# Swapping residues in a minibinder against an EthD domain-containing protein

The target was an EthD domain-containing protein from Alphaproteobacteria.

Target sequence: MAHATLIVTCSGGTYFDRDHYVDVHLPLALACWQRHGLESASAYFPRDADATDVSVGIYRFRDEDALHAALASAETEAVMADVPRFTDATVSRIVGTPL

Starting binder: HLNDEDYELTIYEVMWDPEKGEFKLTIIRIDKDGYLVEYRYNAYNDMSPESLRKLMEVVEETIKEFKEMGEEEAAEILEKMLEKLKKRLEELEQ

Backbone model:
């Protein structure tokens, strides 16, 4: 069974605190979702200031069942509660399976 | 300041380190010629006291939320994390 990836984009908004995302949000997400098979949490920020997306988060899970269990868990409410602490952007999710 | 103009890709990755029972932050920067130009390992040992306090505040609030929801196992995981963060902050302020 292949790993499953949750891709979370943030777009728009009036602020995005990159330091909070990296120093707080990523460790929080990993701590909350590790029992649901989260293996790594990564952040990419666009090079172009004019880009529609202001951040891309990549969360790699053991498998697709683990990813879905994490998203359905109570821990997801806590991870999402942190979002307004660093941004007012629109959050979108995409589930991907690597080749 | 060289971050955005001199780099093709910057990756921030947090992983669990099972040997130390700690999270690690890895920063990887690749220049426009494709060479690795920065690799930082040791996330919590490199965090400033200010960043540690911000993480601890959010972790403390999250523990409270989990306990109110009856999620004791989730709370226990974060309580162990908080203990390590407190110890690290104490070491930095000695």

However plausible, the structures and binding effects described here were computed, never measured.

## E to K at position 8, I to A at 11, V to A at 58

Binder E8 formed a salt bridge with target R47, I11 lay against target Y44, and V58 met target V24, L28 and R85. Swapping in all three gave a weaker predicted binder. A11 still reached Y44, but the bridge vanished and A58 only grazed its neighbors. Lost charge pairing and looser packing may both have mattered.

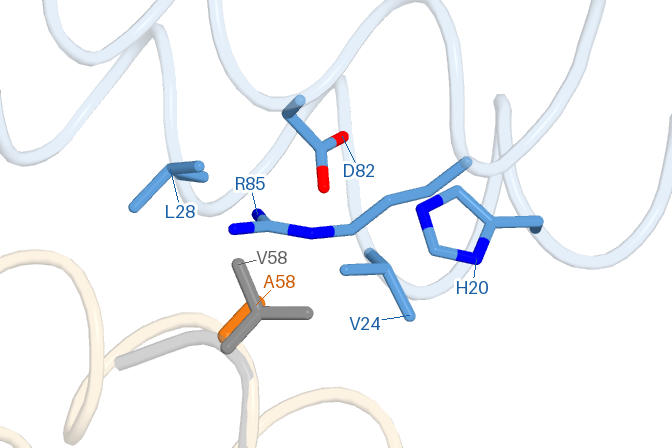
V to A at position 58 near target H20, V24, L28, D82 and R85, with the old side chain gray, the new orange and the target blue. Throughout, dashed lines are the polar contacts of just the one model drawn; the text follows the consensus of the predictions, so the two can differ.

## K to G at position 54, L to Q at 55, F to M at 66

Binder K54 brushed target V24, L55 covered target V24 and P27, and F66 rested on target C32, E75 and A78. If these swaps were made, predicted binding was far worse. G54 had no stable contact, Q55 turned to target D23, and M66 met target L28 and A78. Disrupted nonpolar packing was a likely cost.

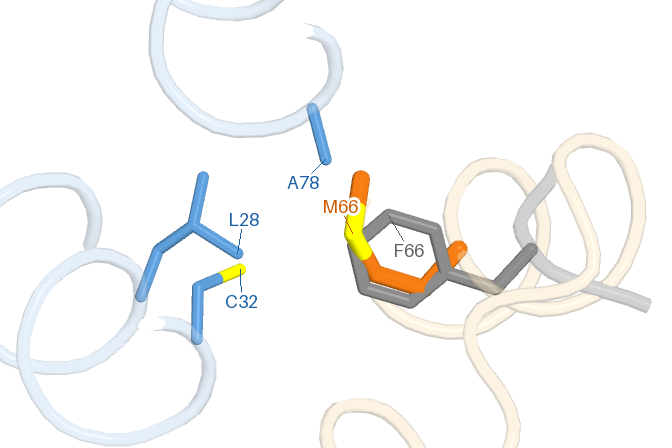
F to M at position 66 near target L28, C32 and A78, with the old binder overlaid on the new pose.

## E to T at position 8, T to I at 10, E to D at 71

Binder E8 paired with target R47, T10 skimmed target A43 and Y44, and E71 bridged to target R35 while touching target A74. These swaps rendered the modelled binder less sticky. T8 lost its bridge and I10 added little. D71 kept R35 but sat near target E75, possibly causing repulsion.

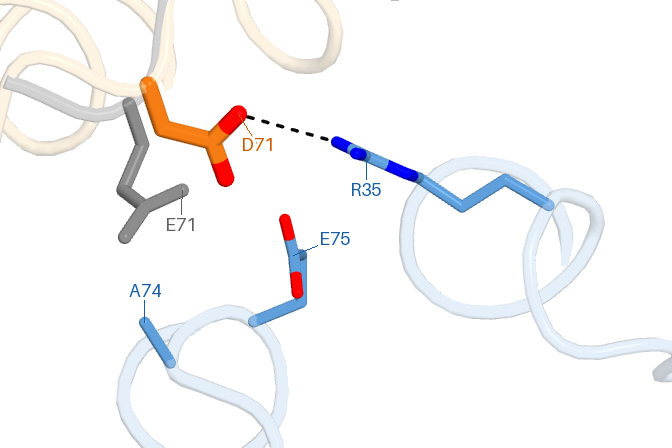
E to D at position 71 near target R35, A74 and E75.

## Y to F at position 12, E to K at 13, E to Q at 71

Binder Y12 lay against target V22 and F45, E13 touched target S40, and E71 paired with target R35. With these swaps in place, the candidate was predicted to fall far short of the running best. F12 and K13 kept those contacts, but neutral Q71 lost the salt bridge, one possible contributor.

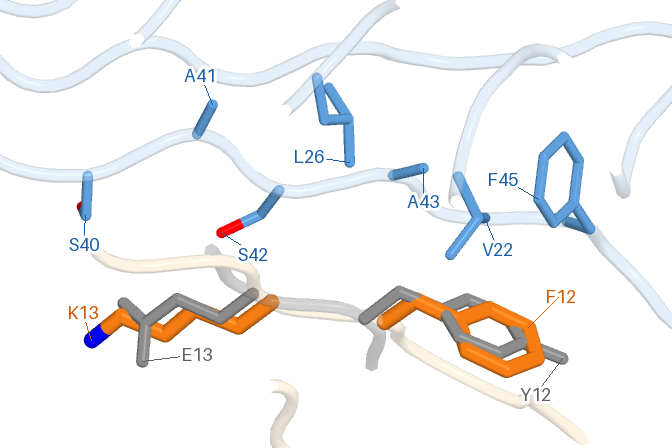
Y to F at position 12 and E to K at 13 near target V22, F45 and S40 through A43.

## E to D at position 65

Binder E65 only grazed target A78 and A81. The variant was expected to bind about as well as the running best, which was retained. The shorter D65 made no lasting contact, suggesting that the original touch was worth little.

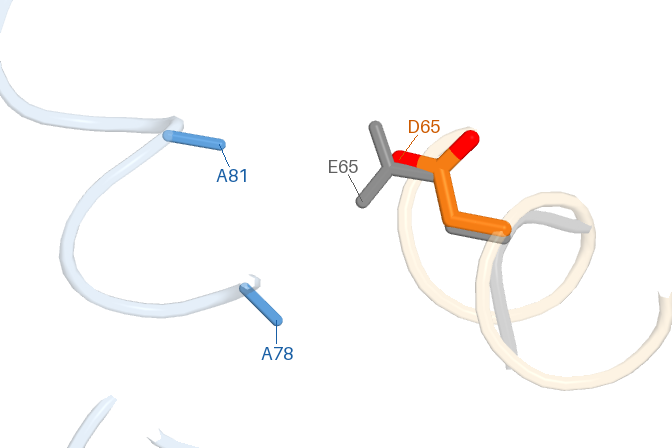
E to D at position 65 near target A78 and A81.

## M to F at position 47, E to Q at 65, E to D at 73

Binder M47 touched target D23, E65 skimmed target A78 and A81, and E73 paired with target R35. Swapping in this trio left predicted binding about level, and it was not adopted. F47 still met D23, Q65 settled against A78, and D73 kept the salt bridge, so the main interactions apparently survived.

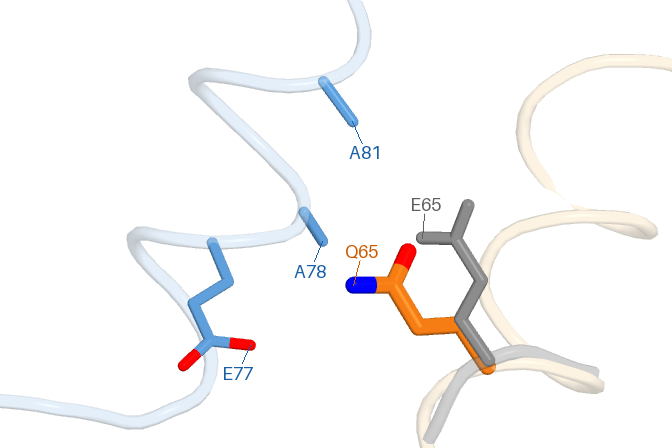
E to Q at position 65 near target E77, A78 and A81.

## E to Y at position 13, F to Y at 66, I to N at 77

Binder E13 touched target S40, F66 met target C32, E75 and A78, and I77 leaned on target R35. If all three were swapped, predicted binding became far worse. No reliable binding arrangement emerged, so contacts could not explain why.

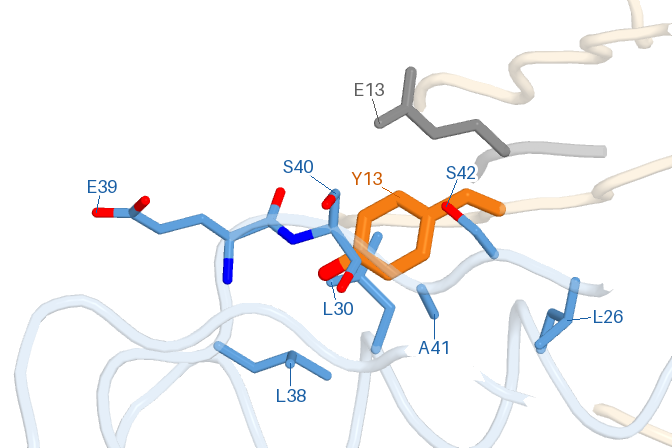
E to Y at position 13 near target L30 and L38 through S42, with the variant overlaid on the earlier pose.

## A to L at position 43

Binder A43, in a loop, had no stable target contact. The swap rendered the binder stickier in the prediction, making this candidate the running best. L43 reached target P27. The longer nonpolar side chain probably buried part of the proline ring that alanine could not reach.

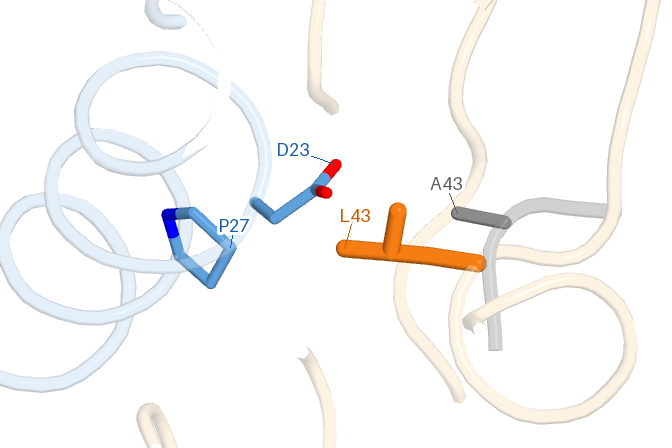
A to L at position 43 near target D23 and P27.

## Y to K at position 12

Binder Y12 lay against target V22 and F45 and shared a backbone hydrogen bond with target A43. With lysine in place, the candidate was predicted to underperform the running best. K12 kept the backbone bond and V22 but lost F45, suggesting that an aromatic ring suited this nonpolar patch better than a charged chain.

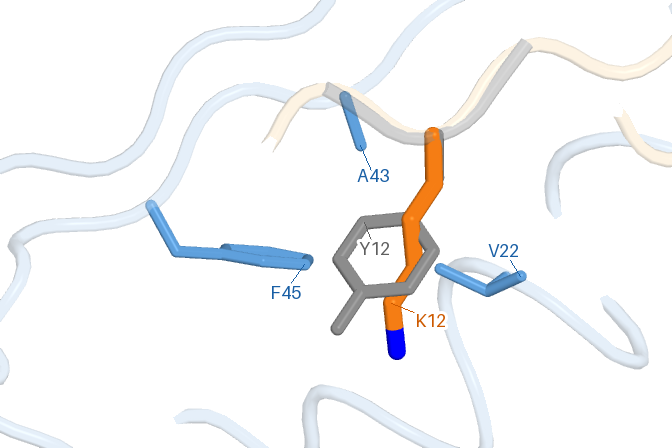
Y to K at position 12 near target V22, A43 and F45.

## E to G at position 8, L to E at 55, V to W at 58

Binder E8 now only brushed target R47, while L55 and V58 together covered target V24, P27, L28 and R85. This variant was expected to bind far less tightly. The binder shifted: E55 merely grazed V24, W58 packed only against R85, and binder L43 left P27. Added charge and bulk probably both fitted this largely nonpolar surface poorly.

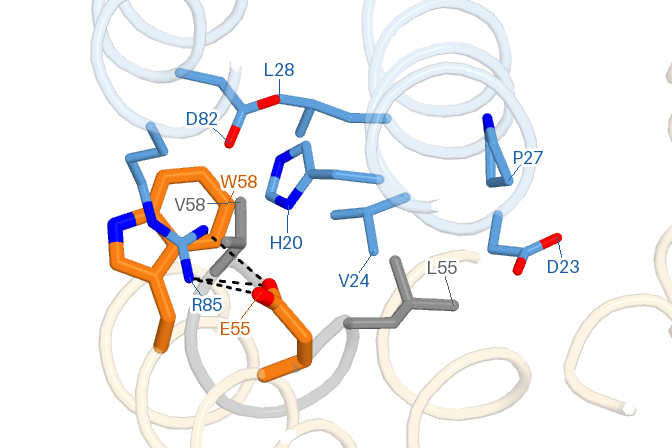
V to W at position 58 and L to E at 55 near target V24, P27, L28 and R85.

## Y to W at position 7, S to N at 51, V to E at 58

Binder Y7 made a backbone hydrogen bond to target R47, S51 hydrogen-bonded to target D23, and V58 met target V24, L28 and R85. Swapping in these residues gave a much weaker predicted binder. W7 lost contact, while N51 kept its bond. E58 bridged to R85 but left V24 and approached target D82, whose like charge may have offset the new bridge.

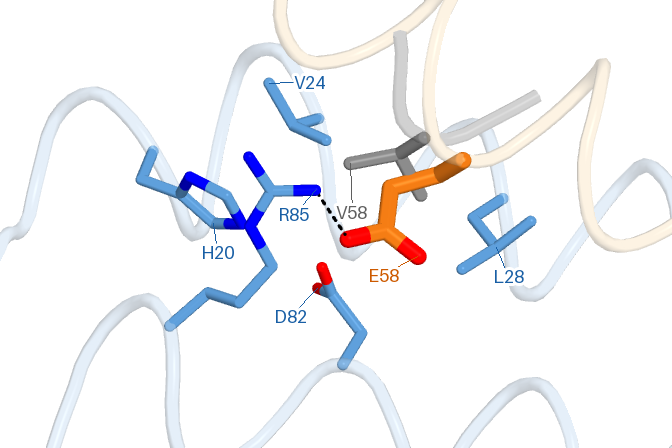
V to E at position 58 near target V24, L28, D82 and R85.

## E to D at position 13, V to I at 58, F to G at 66

Binder E13 touched target S40 and S42, V58 met target V24, L28 and R85, and F66 covered target C32, E75 and A78. If these swaps were made, computed binding was far worse, with no trustworthy placement of the binder. Losing the ring at 66 was a plausible cause, though untested alone.

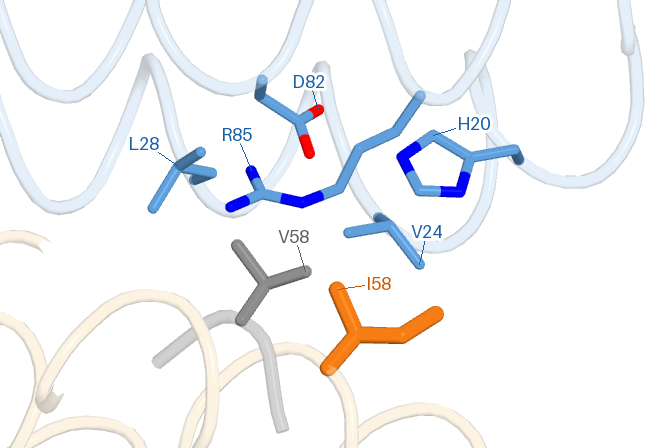
V to I at position 58 near target V24, L28, D82 and R85.

## R to Y at position 40

Binder R40, on the third strand, made no stable target contact. The swap rendered the modelled binder about as sticky as before and was not kept. Y40 also stayed clear of the target, which probably explained the indifference.

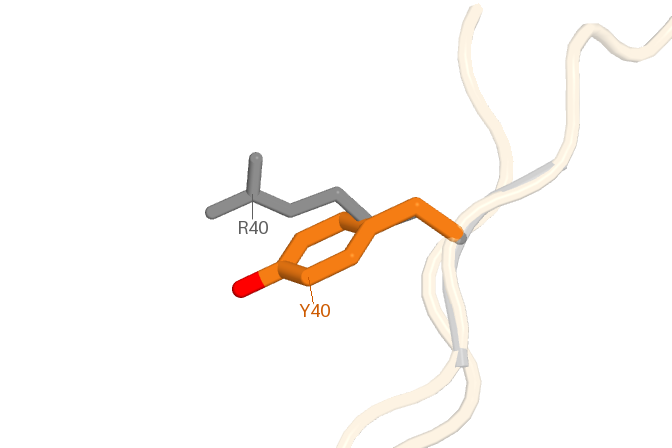
R to Y at position 40, with no target residue near enough to draw.

## D to A at position 4, M to L at 15, A to V at 74

Binder D4 made a backbone hydrogen bond to target R47, M15 touched target S40, and binder A74 met target E75. With these swaps in place, the candidate was predicted to trail the running best by a wide margin. L15 and V74 kept their partners, but A4 lost its bond and binder L78 left target A31. These modest changes did not clearly explain so large a drop.

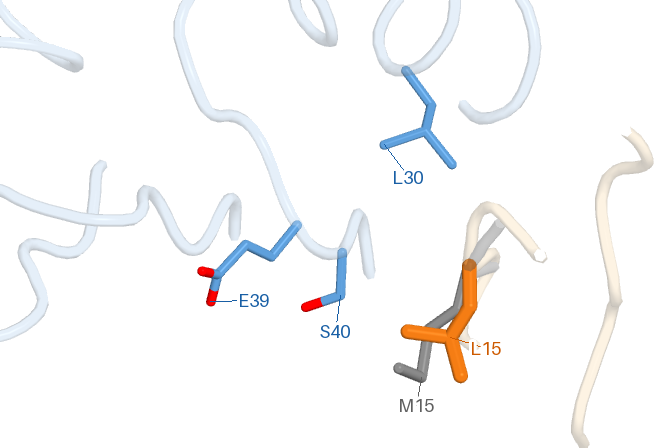
M to L at position 15 near target L30, E39 and S40.

## T to F at position 10, L to T at 55, A to Y at 74

Binder T10 skimmed target A43 and Y44, L55 covered target V24 and P27, and binder A74 touched target E75. The variant was expected to bind far less tightly, and its placement was uncertain. Crowding at 74 or poorer coverage at 55 could only be guessed at.

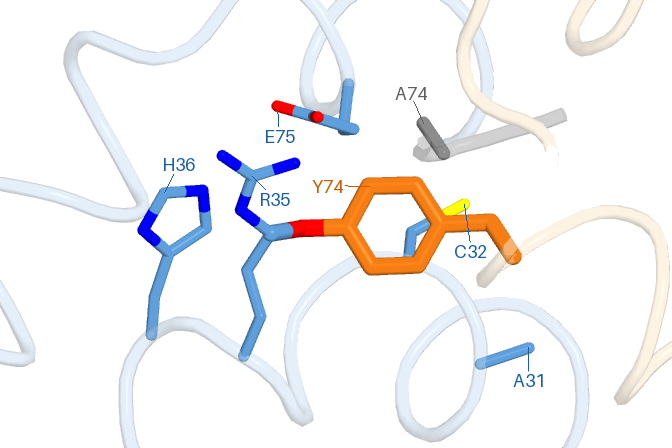
A to Y at position 74 near target A31, C32, R35, H36 and E75.

## Y to F at position 12, M to E at 15, L to P at 43

Binder Y12 met target V22 and F45, M15 touched target S40, and L43 rested on target P27. Swapping in all three weakened predicted binding. F12 and E15 kept those partners, whereas P43 lost P27, probably surrendering the benefit of leucine.

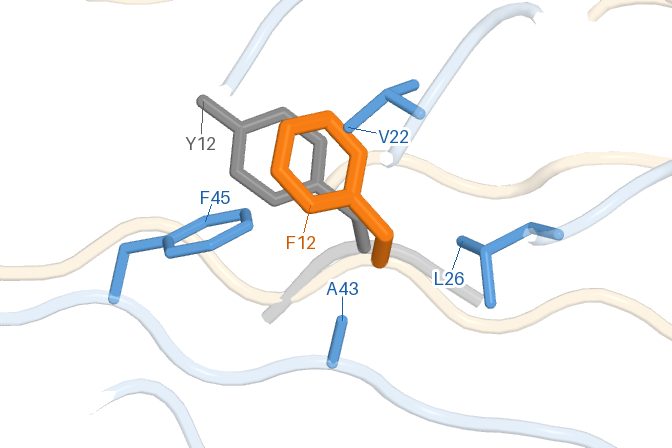
Y to F at position 12 near target V22, L26, A43 and F45.

## F to W at position 23, L to I at 55, F to W at 66

Binder F23 lay on target L30 and A31, L55 on target V24 and P27, and F66 on target C32, E75 and A78. If these swaps were made, predicted binding was far worse, and no dependable complex emerged. All three residues stayed hydrophobic, hinting that size and shape mattered too.

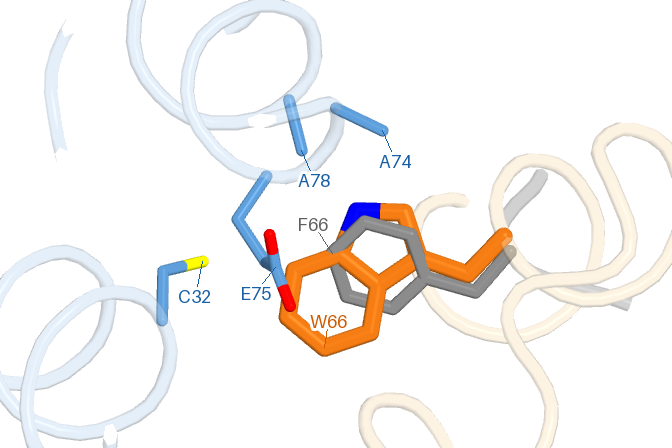
F to W at position 66 near target C32, A74, E75 and A78.

## L to I at position 9, D to E at 46, K to R at 54

Binder L9 touched target Y44, D46 had no stable contact, and K54 now formed a salt bridge with target D17. These swaps rendered the modelled binder stickier, and all three entered the running best. I9 and E46 behaved like their predecessors, while R54 kept D17 and added packing and a hydrogen bond with target H20. Arginine's broad guanidinium group may have helped, though no candidate isolated it.

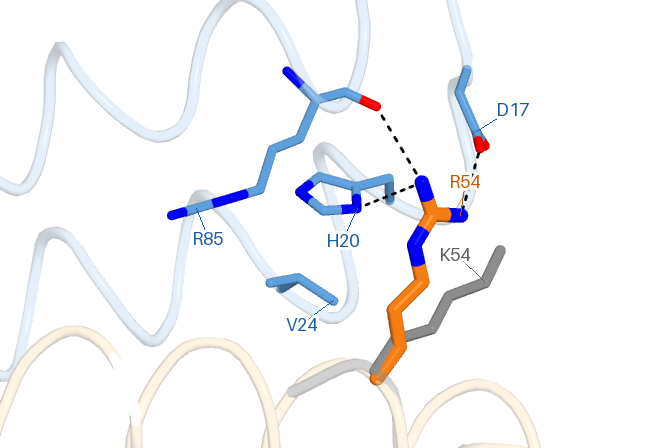
K to R at position 54 near target D17, H20, V24 and R85.

## L to K at position 55

Binder L55 covered target V24 and P27. With lysine in place, the candidate was predicted to fall far behind the running best. K55 kept V24 and bridged to target D23 but abandoned P27. Binder S51 also lost D23, and R54 lost target D17. The new bridge apparently could not repay the lost packing and polar bonds.

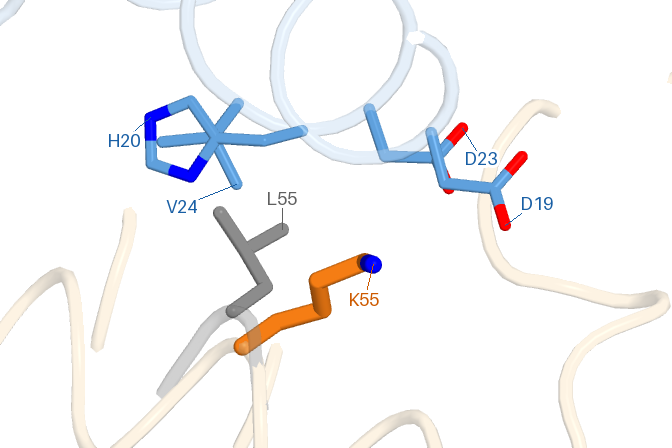
L to K at position 55 near target D19, H20, D23 and V24, with the old binder overlaid on the new pose.

## What the predictions favored

The best design carried A to L at position 43, L to I at 9, D to E at 46 and K to R at 54. It was predicted to bind far better than the start, with a confidently modelled interface.

Final binder: HLNDEDYEITIYEVMWDPEKGEFKLTIIRIDKDGYLVEYRYNLYNEMSPESLRRLMEVVEETIKEFKEMGEEEAAEILEKMLEKLKKRLEELEQ

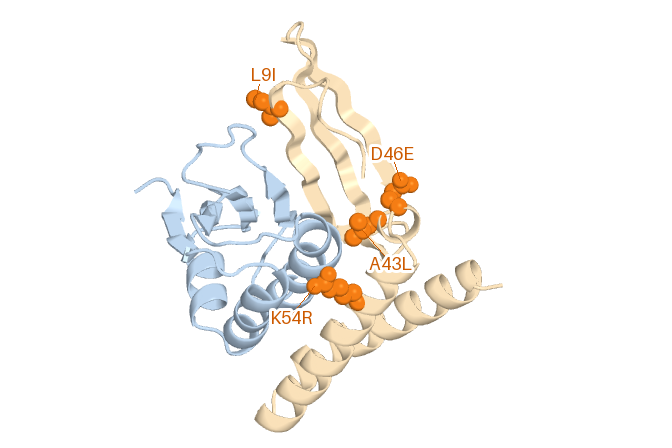
The final complex, with the target pale blue, the binder pale orange and the changed side chains as orange spheres.

The predictions favored a binder strand whose positions 12 and 14 made backbone hydrogen bonds with target A43 and A41, with an aromatic ring at 12 against target V22 and F45. Over the target's helices they favored well-fitted nonpolar side chains: F23, L55, V58 and F66. Leucine at binder position 43 helped, although its contact with target P27 did not persist in the final model. Only positions 12, 43 and 55 among these were tested alone.

Around that core, the preferred design placed binder S51 by target D23, R54 by target D17 and H20, and acidic residues by target R35 and R85. Binder positions 40 and 65 tolerated the swaps tried. The predictions argued against lysine at 12 or 55 and, less conclusively, against resizing 58 or 66, enlarging 74, or trading nonpolar packing for a salt bridge.